# Redesigning a nanobody against a Pseudomonas AraC family transcriptional regulator

Target, an AraC family transcriptional regulator from Pseudomonas: MENEHQDSAQRSAPAVTGGLAPWRLELVKQQILTDLSKKISVPELAQSCALSRSHFSRAFKRSTGMSPQDWIRHQRIAQAQQLIQHSSLTLTQISAECGFFDQAHFSHMFTKTAGTNPAIWRFQALAAVVA

Starting nanobody, numbered sequentially: QVQLQESGGGLVQAGGSLRLSCAASGNTSSIDYTGWYRQAPGKEREFVAGIDGDSTFYADSVKGRFTISRDNAKNTVYLQMNSLKPEDTAVYYCAAWSDYTGASYWGQGTQVTVSS

Structure prediction before any mutation:
Amino acid sequence: MENEHQDSAQRSAPAVTGGLAPWRLELVKQQILTDLSKKISVPELAQSCALSRSHFSRAFKRSTGMSPQDWIRHQRIAQAQQLIQHSSLTLTQISAECGFFDQAHFSHMFTKTAGTNPAIWRFQALAAVVA
Amino acid sequence: QVQLQESGGGLVQAGGSLRLSCAASGNTSSIDYTGWYRQAPGKEREFVAGIDGDSTFYADSVKGRFTISRDNAKNTVYLQMNSLKPEDTAVYYCAAWSDYTGASYWGQGTQVTVSS
């Protein structure tokens, strides 16, 4: 009797053949996004879905277009961009907050994904606001 | 689990070369990042060179002199060190990290001594 405010439009998103059910995909994404600074174990995510590691990775890729590892890395970079734009954290602090091995690793992976290093990227983001 | 073993250190005269190896064993297929770090006596450990996939990157102090590379068939990452300076004297460590498991691993280190 207490389930009268469910959002059925969100829950009715179409499933991808061979992928994760939409509700399970959203739970896995939420589980990952809860704290990107922590170690994220794809084998443990697979266990939570009662799937083998290879089956989970394949289903996740069919649902999202990328492997769980690539998806997590993209989310870490996206979080780093948000922290650069909206906080006063140092690049060392952002690296730790986003779960990279260290600042050298973070700066390299950020540059590979964003096209410029984090310091230049921050400058460009600030310049766009001022103009 | 992953275990890392460094080798190839030793005593070399300034201007000389050494090649360090970081051999990985265990669940090595999950390793995404491998890096070389060094620690001189009384100093903090510092980054030297890293490799993630086919991408390589270096500390400014070693650019143009050191080259990191990987042989996936041997599960080994190398650090070719040329034009060595006394300032390069340190214990060199390799570290590995997996995006897949979130785990990190360190070797026990290999001593490099560059005499003037």

All structures and binding outcomes here were predicted computationally rather than measured.

## Candidate 1: Y33W/F57I

Tyr33 in CDR1 rested against target Phe101 and His105, while Phe57 in CDR2 covered target Ala104, His105 and His108. Under Y33W/F57I, predicted affinity moved sharply upward, and this candidate became the parent.

Trp33 spanned target Ala104, His105 and His108, plausibly filling space vacated by the smaller Ile57, though neither substitution could be credited alone. Binder Asp52 also switched its salt bridge from target Arg73 to Lys112.

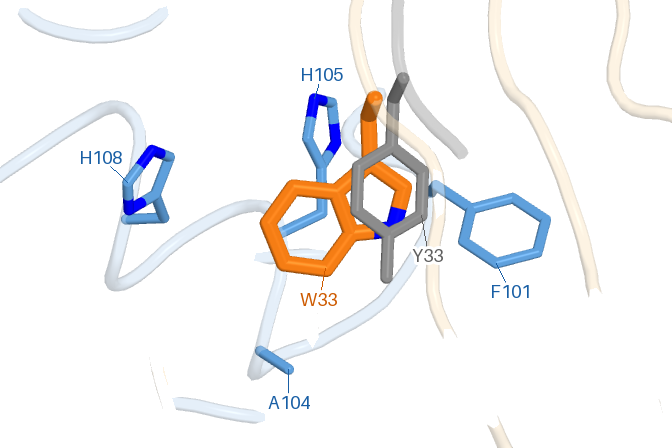
Y33W, with the old side chain gray, the new one orange, and target Phe101, Ala104, His105 and His108 blue. Throughout, dashed lines are the polar contacts of just the one model drawn; some don't hold up in repeat predictions, and the text doesn't count them.

## Candidate 2: D52S

Besides pairing with target Lys112, binder Asp52 lay against target His108 and Met109. Following D52S, the target was predicted to be bound better than by the parent, and the substitution was kept.

Ser52 only grazed those two residues. Perhaps desolvating the carboxylate had cost more than its salt bridge repaid.

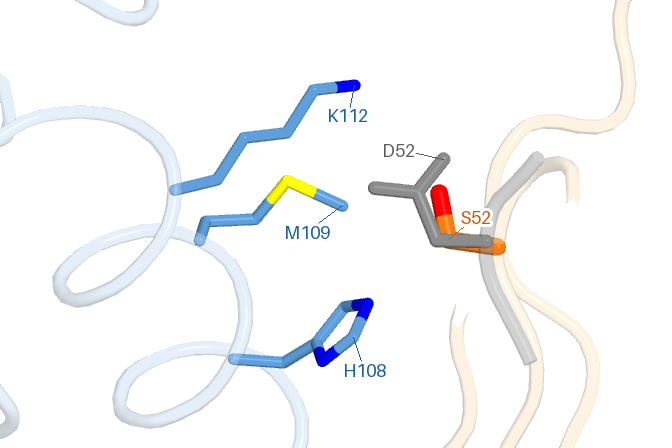
D52S beside target His108, Met109 and Lys112.

## Candidate 3: S52T

Binder Ser52 sat just within reach of target His108 and Met109. Against the parent, S52T gave weaker modelled binding.

Thr52 settled against target Met109, but its extra methyl group may have crowded the CDR2 turn.

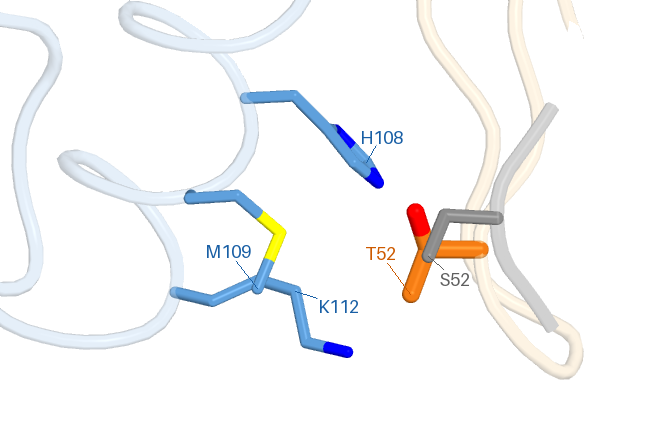
S52T beside target His108, Met109 and Lys112.

## Candidate 4: W33Q/I57Y

In the parent, Trp33 contacted target Phe101, Ala104, His105 and His108, and Ile57 shared that last histidine. The prediction marked W33Q/I57Y as probably a much worse binder.

The nanobody could not be placed reliably. Losing the broad indole surface and restoring bulk at 57 were both plausible causes.

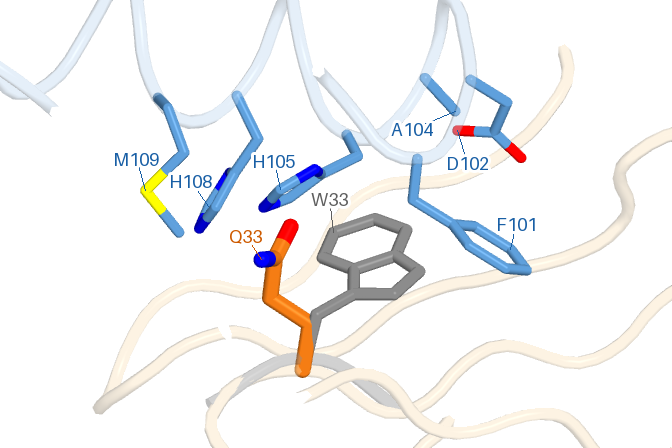
W33Q overlaid on the parent's pose, near target Phe101, Ala104, His105 and His108.

## Candidate 5: S52T/T101S

Binder Ser52 skimmed target His108 and Met109, and Thr101 in CDR3 brushed target Lys39, Ile40 and Ser41. The S52T/T101S mutant showed diminished binding in the model.

Thr52 again met target Met109, while Ser101 kept the same light contacts. The result resembled S52T alone, suggesting that T101S mattered little.

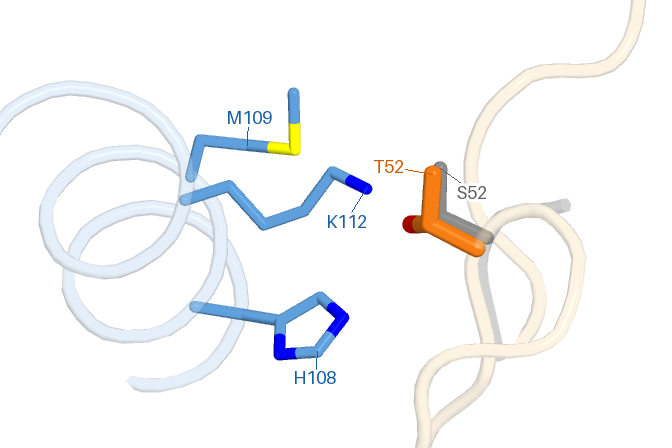
S52T with target His108, Met109 and Lys112.

## Candidate 6: D99K/A103P

Within CDR3, Asp99 leaned on target Gln69, and Ala103 scarcely reached target Lys39. With D99K/A103P, computed affinity fell steeply.

No dependable pose emerged. Lysine may have been repelled by nearby target Arg73 and Arg76, or proline may have distorted the loop.

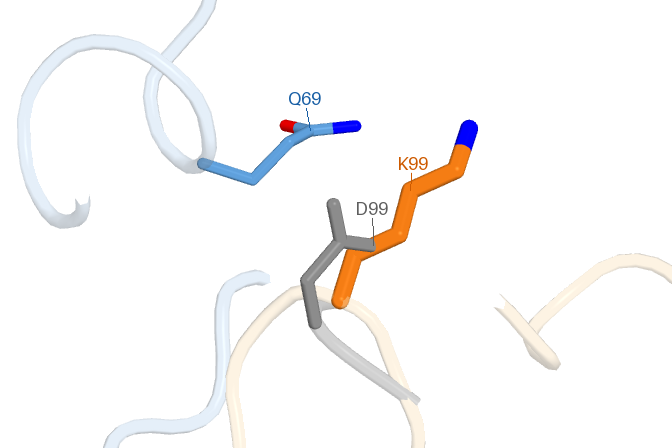
D99K overlaid on the parent's pose, beside target Gln69.

## Candidate 7: G102Q

Gly102 in CDR3 made glancing contact with target Lys39 and Ile40. Under G102Q, predicted affinity moved far downward.

Gln102 pressed against both and hydrogen-bonded to target Arg76, so the contacts did not explain the loss. The loop may have needed a backbone conformation most accessible to glycine.

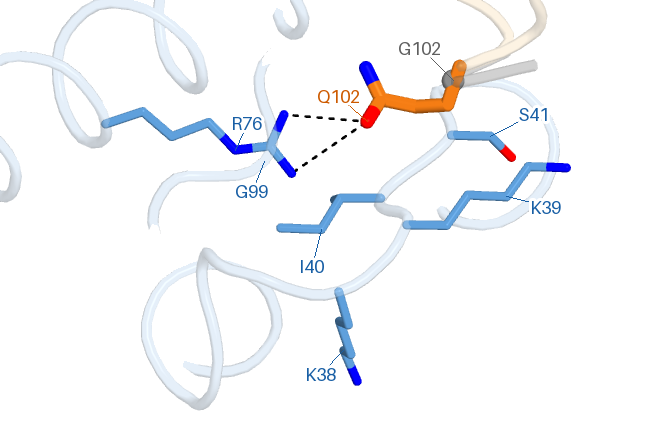
G102Q among target Lys39, Ile40, Ser41 and Arg76.

## Candidate 8: T56H/T101Y

Both binder threonines were peripheral, Thr56 in CDR2 near target His108 and Thr101 near target Lys39, Ile40 and Ser41. Following T56H/T101Y, the target was expected to be bound better, and this candidate became the parent.

Tyr101 lay against target Pro43, His56 stayed peripheral, and binder Ser52 gained a hydrogen bond to target Lys112. Aromatic rings pair well with proline, a plausible explanation, although the substitutions were not separated.

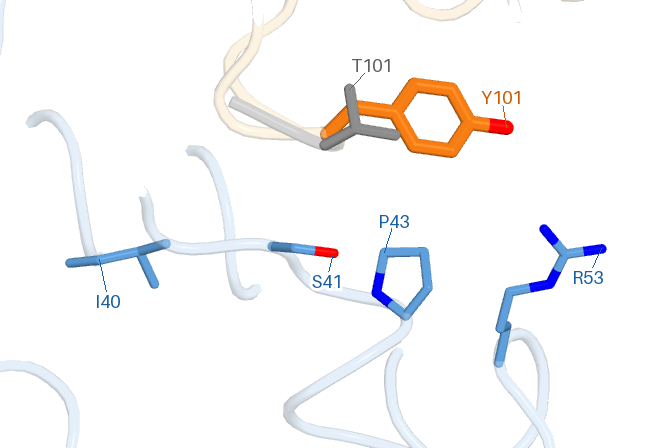
T101Y near target Ile40, Ser41, Pro43 and Arg53.

## Candidate 9: S55R

Ser55 in CDR2 hydrogen-bonded to target His108. Compared with the parent, S55R was predicted to bind far more weakly.

Arg55 touched that histidine without the bond, and binder Ser52 redirected its own bond from target Lys112 to His108. A long cation probably fitted poorly beside this basic patch.

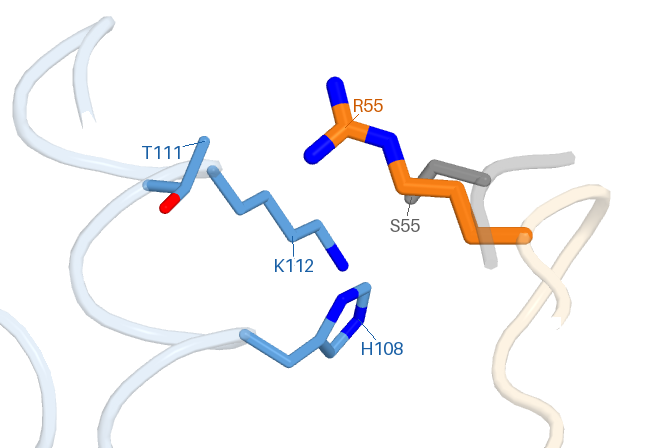
S55R beside target His108, Thr111 and Lys112.

## Candidate 10: Y100I/S104G

In CDR3, Tyr100 covered target Val42 and Pro43 and made a main-chain hydrogen bond with the valine, while Ser104 abutted target Phe101. The model marked Y100I/S104G as probably a worse binder.

Ile100 kept the bond but turned toward target Gln69, and Gly104 hardly reached the phenylalanine. CDR2's hydrogen bonds also shifted. Reduced hydrophobic packing was a likely cost.

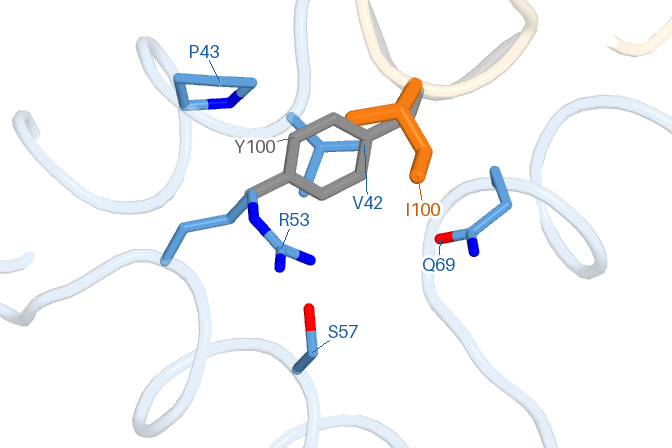
Y100I among target Val42, Pro43 and Gln69.

## Candidate 11: S52I/Y100R

The parent's Ser52 bonded to target Lys112, and its Tyr100 lay across target Val42 and Pro43. The S52I/Y100R mutant had greatly diminished predicted binding.

Its pose was too uncertain to interpret. Isoleucine could not replace serine's hydroxyl, and arginine may have suited the nonpolar patch poorly.

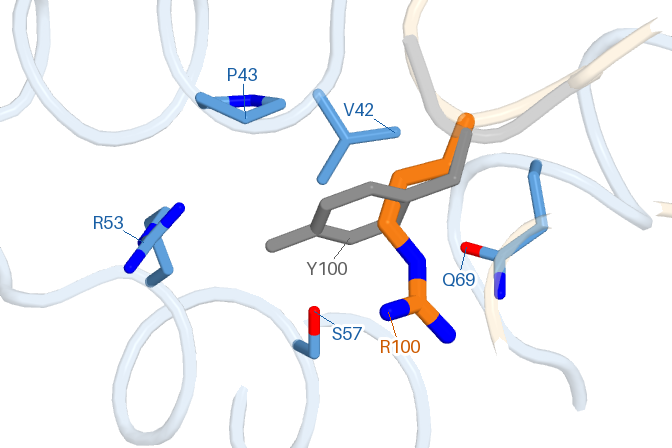
Y100R overlaid on the parent's pose, near target Val42, Pro43 and Arg53.

## Candidate 12: S55Q/Y101L

Binder Ser55 bonded to target His108, and binder Tyr101 rested on target Pro43. With S55Q/Y101L, modelled affinity fell sharply.

Both replacements touched the same partners, but the hydrogen bonds to target His108 and Lys112 disappeared. The echo of S55R suggested that position 55 needed a short side chain, though Leu101 may have contributed.

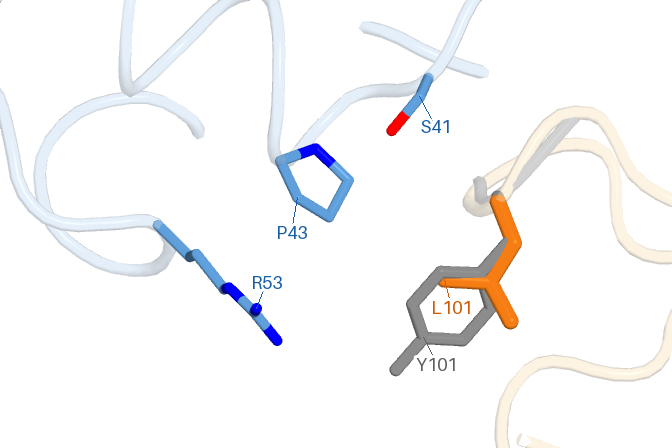
Y101L near target Ser41, Pro43 and Arg53.

## Candidate 13: Y100I

Binder Tyr100, seated on target Val42 and Pro43, was now changed alone. Under Y100I, computed affinity moved steeply downward.

Ile100 again retained the backbone bond while trading those packing partners for target Gln69, pointing to the ring as the important feature. The milder loss in candidate 10 suggested that S104G had partly compensated.

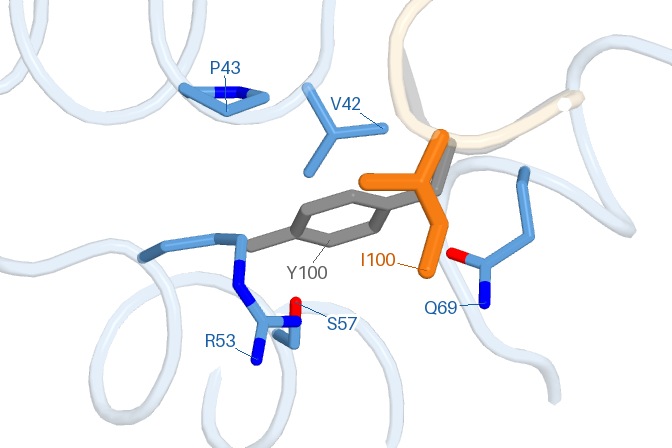
Y100I with target Val42, Pro43 and Gln69.

## Candidate 14: W97G

Trp97 in CDR3 nestled against target Phe101 and His105. Following W97G, the target was predicted to be bound far worse than by the parent.

No trustworthy pose remained. Removing the indole probably hollowed out the aromatic core of the interface and may have loosened CDR3.

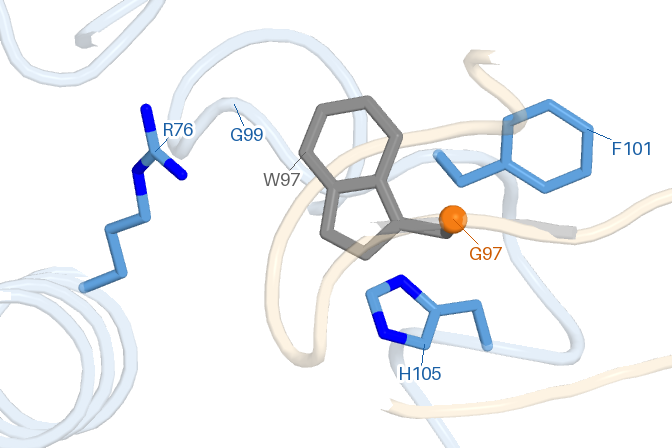
W97G overlaid on the parent's pose, near target Phe101 and His105.

## Candidate 15: G102Q

Binder Gly102, now following Tyr101, still skimmed target Lys39 and Ile40. Against this parent, G102Q was much weaker in the prediction.

Gln102 contacted target Lys39 and Ser41 and bonded to target Arg76, while binder Ser52 and Ser55 lost their hydrogen bonds. A loss in both backgrounds supported a conformational role for glycine.

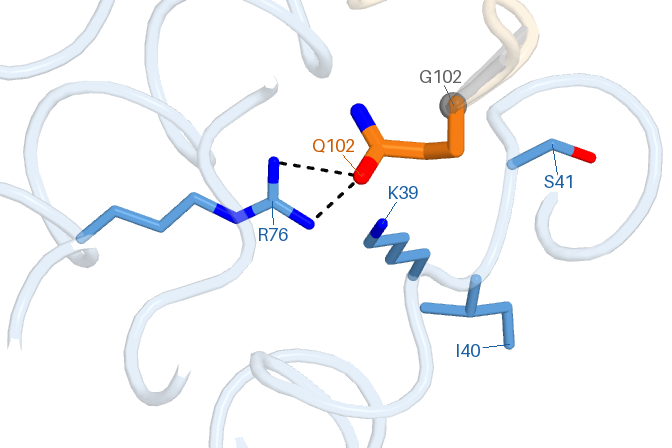
G102Q beside target Lys39, Ile40, Ser41 and Arg76.

## Candidate 16: S52I/Y101M

The parent held target Lys112 through Ser52 and target Pro43 through Tyr101. By prediction, S52I/Y101M was probably a far worse binder.

Met101 kept the proline contact, but Ile52 moved onto target His108, which lost its packing with binder Trp33 and its bond to binder Ser55. Crowding at 52 would fit the earlier results, although methionine's share was unknown.

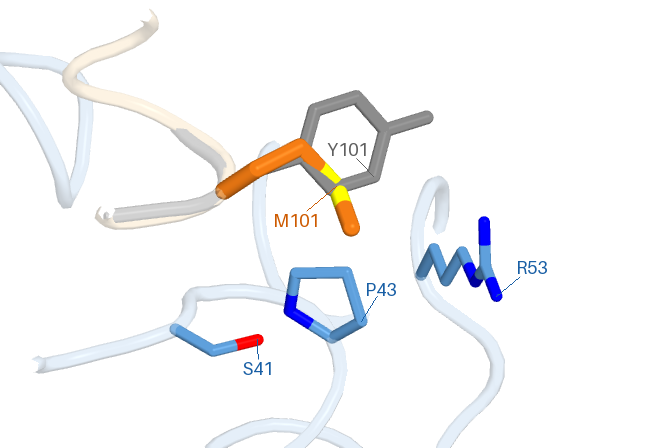
Y101M near target Ser41, Pro43 and Arg53.

## Candidate 17: I57F

Binder Ile57, lying against target His108, was returned to the starting phenylalanine. The I57F mutant showed diminished computed binding.

Phe57 contacted target Ala104 instead, and binder Ser55 lost its bond to target His108. Isoleucine apparently fitted better alongside binder Trp33.

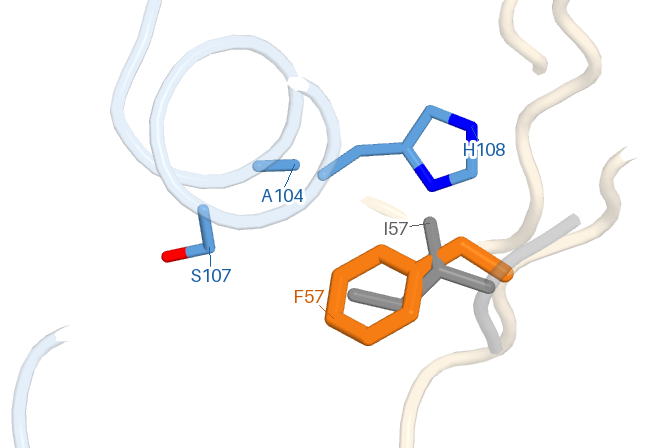
I57F beside target Ala104, Ser107 and His108.

## Candidate 18: W33H/S55N

Binder Trp33 covered target Ala104, His105 and His108, with binder Ser55 bonded to the last. With W33H/S55N, predicted affinity fell a long way.

The nanobody adopted a different pose, with His33 against target Phe123 and Leu126 and Asn55 lacking a steady partner. Changing both residues probably undid its hold on the original helix.

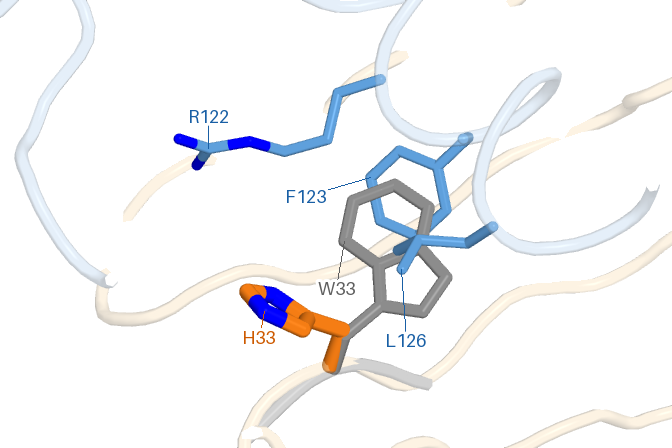
W33H with the parent overlaid on the new pose, near target Arg122, Phe123 and Leu126.

## What this target wants from a binder

The best design was candidate 8, carrying Y33W/D52S/T56H/F57I/T101Y. It had a confidently modelled interface and was predicted to bind far better than the start.

Final sequence: QVQLQESGGGLVQAGGSLRLSCAASGNTSSIDWTGWYRQAPGKEREFVAGISGDSHIYADSVKGRFTISRDNAKNTVYLQMNSLKPEDTAVYYCAAWSDYYGASYWGQGTQVTVSS

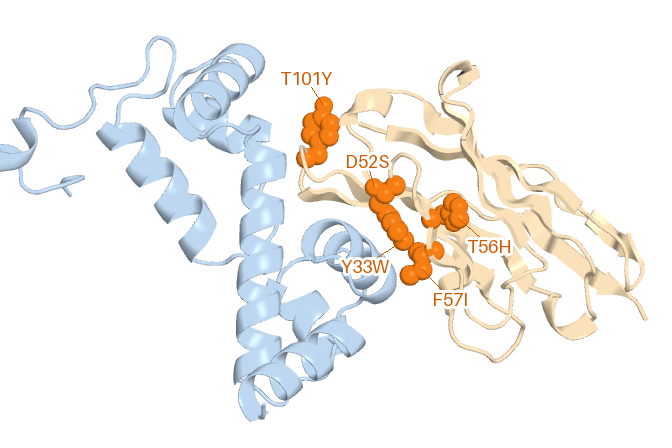
The final complex, with the target pale blue, the binder pale orange and side chains differing from the start as orange spheres.

The predictions favored an aromatic core around target Phe101, Ala104, His105 and His108, supplied by binder Trp33 and Trp97 and flanked by aliphatic Ile57. Framework Tyr37, Phe47 and Trp106 also contacted this surface but were never varied.

In CDR2, they favored small hydroxyl side chains, with Ser52 and Ser55 bonding to target Lys112 and His108. In CDR3, they favored tyrosines at 100 and 101 over the target's Val42 and Pro43 patch, and glycine at 102. Binder Asp99, paired with target Arg73, seemed worth keeping, though it was never changed alone.

The predictions argued against shrinking the tryptophans, enlarging binder positions 52, 55, 57 or 102, and probably adding positive charge near this basic surface. Extra contacts alone were no guarantee of better predicted binding.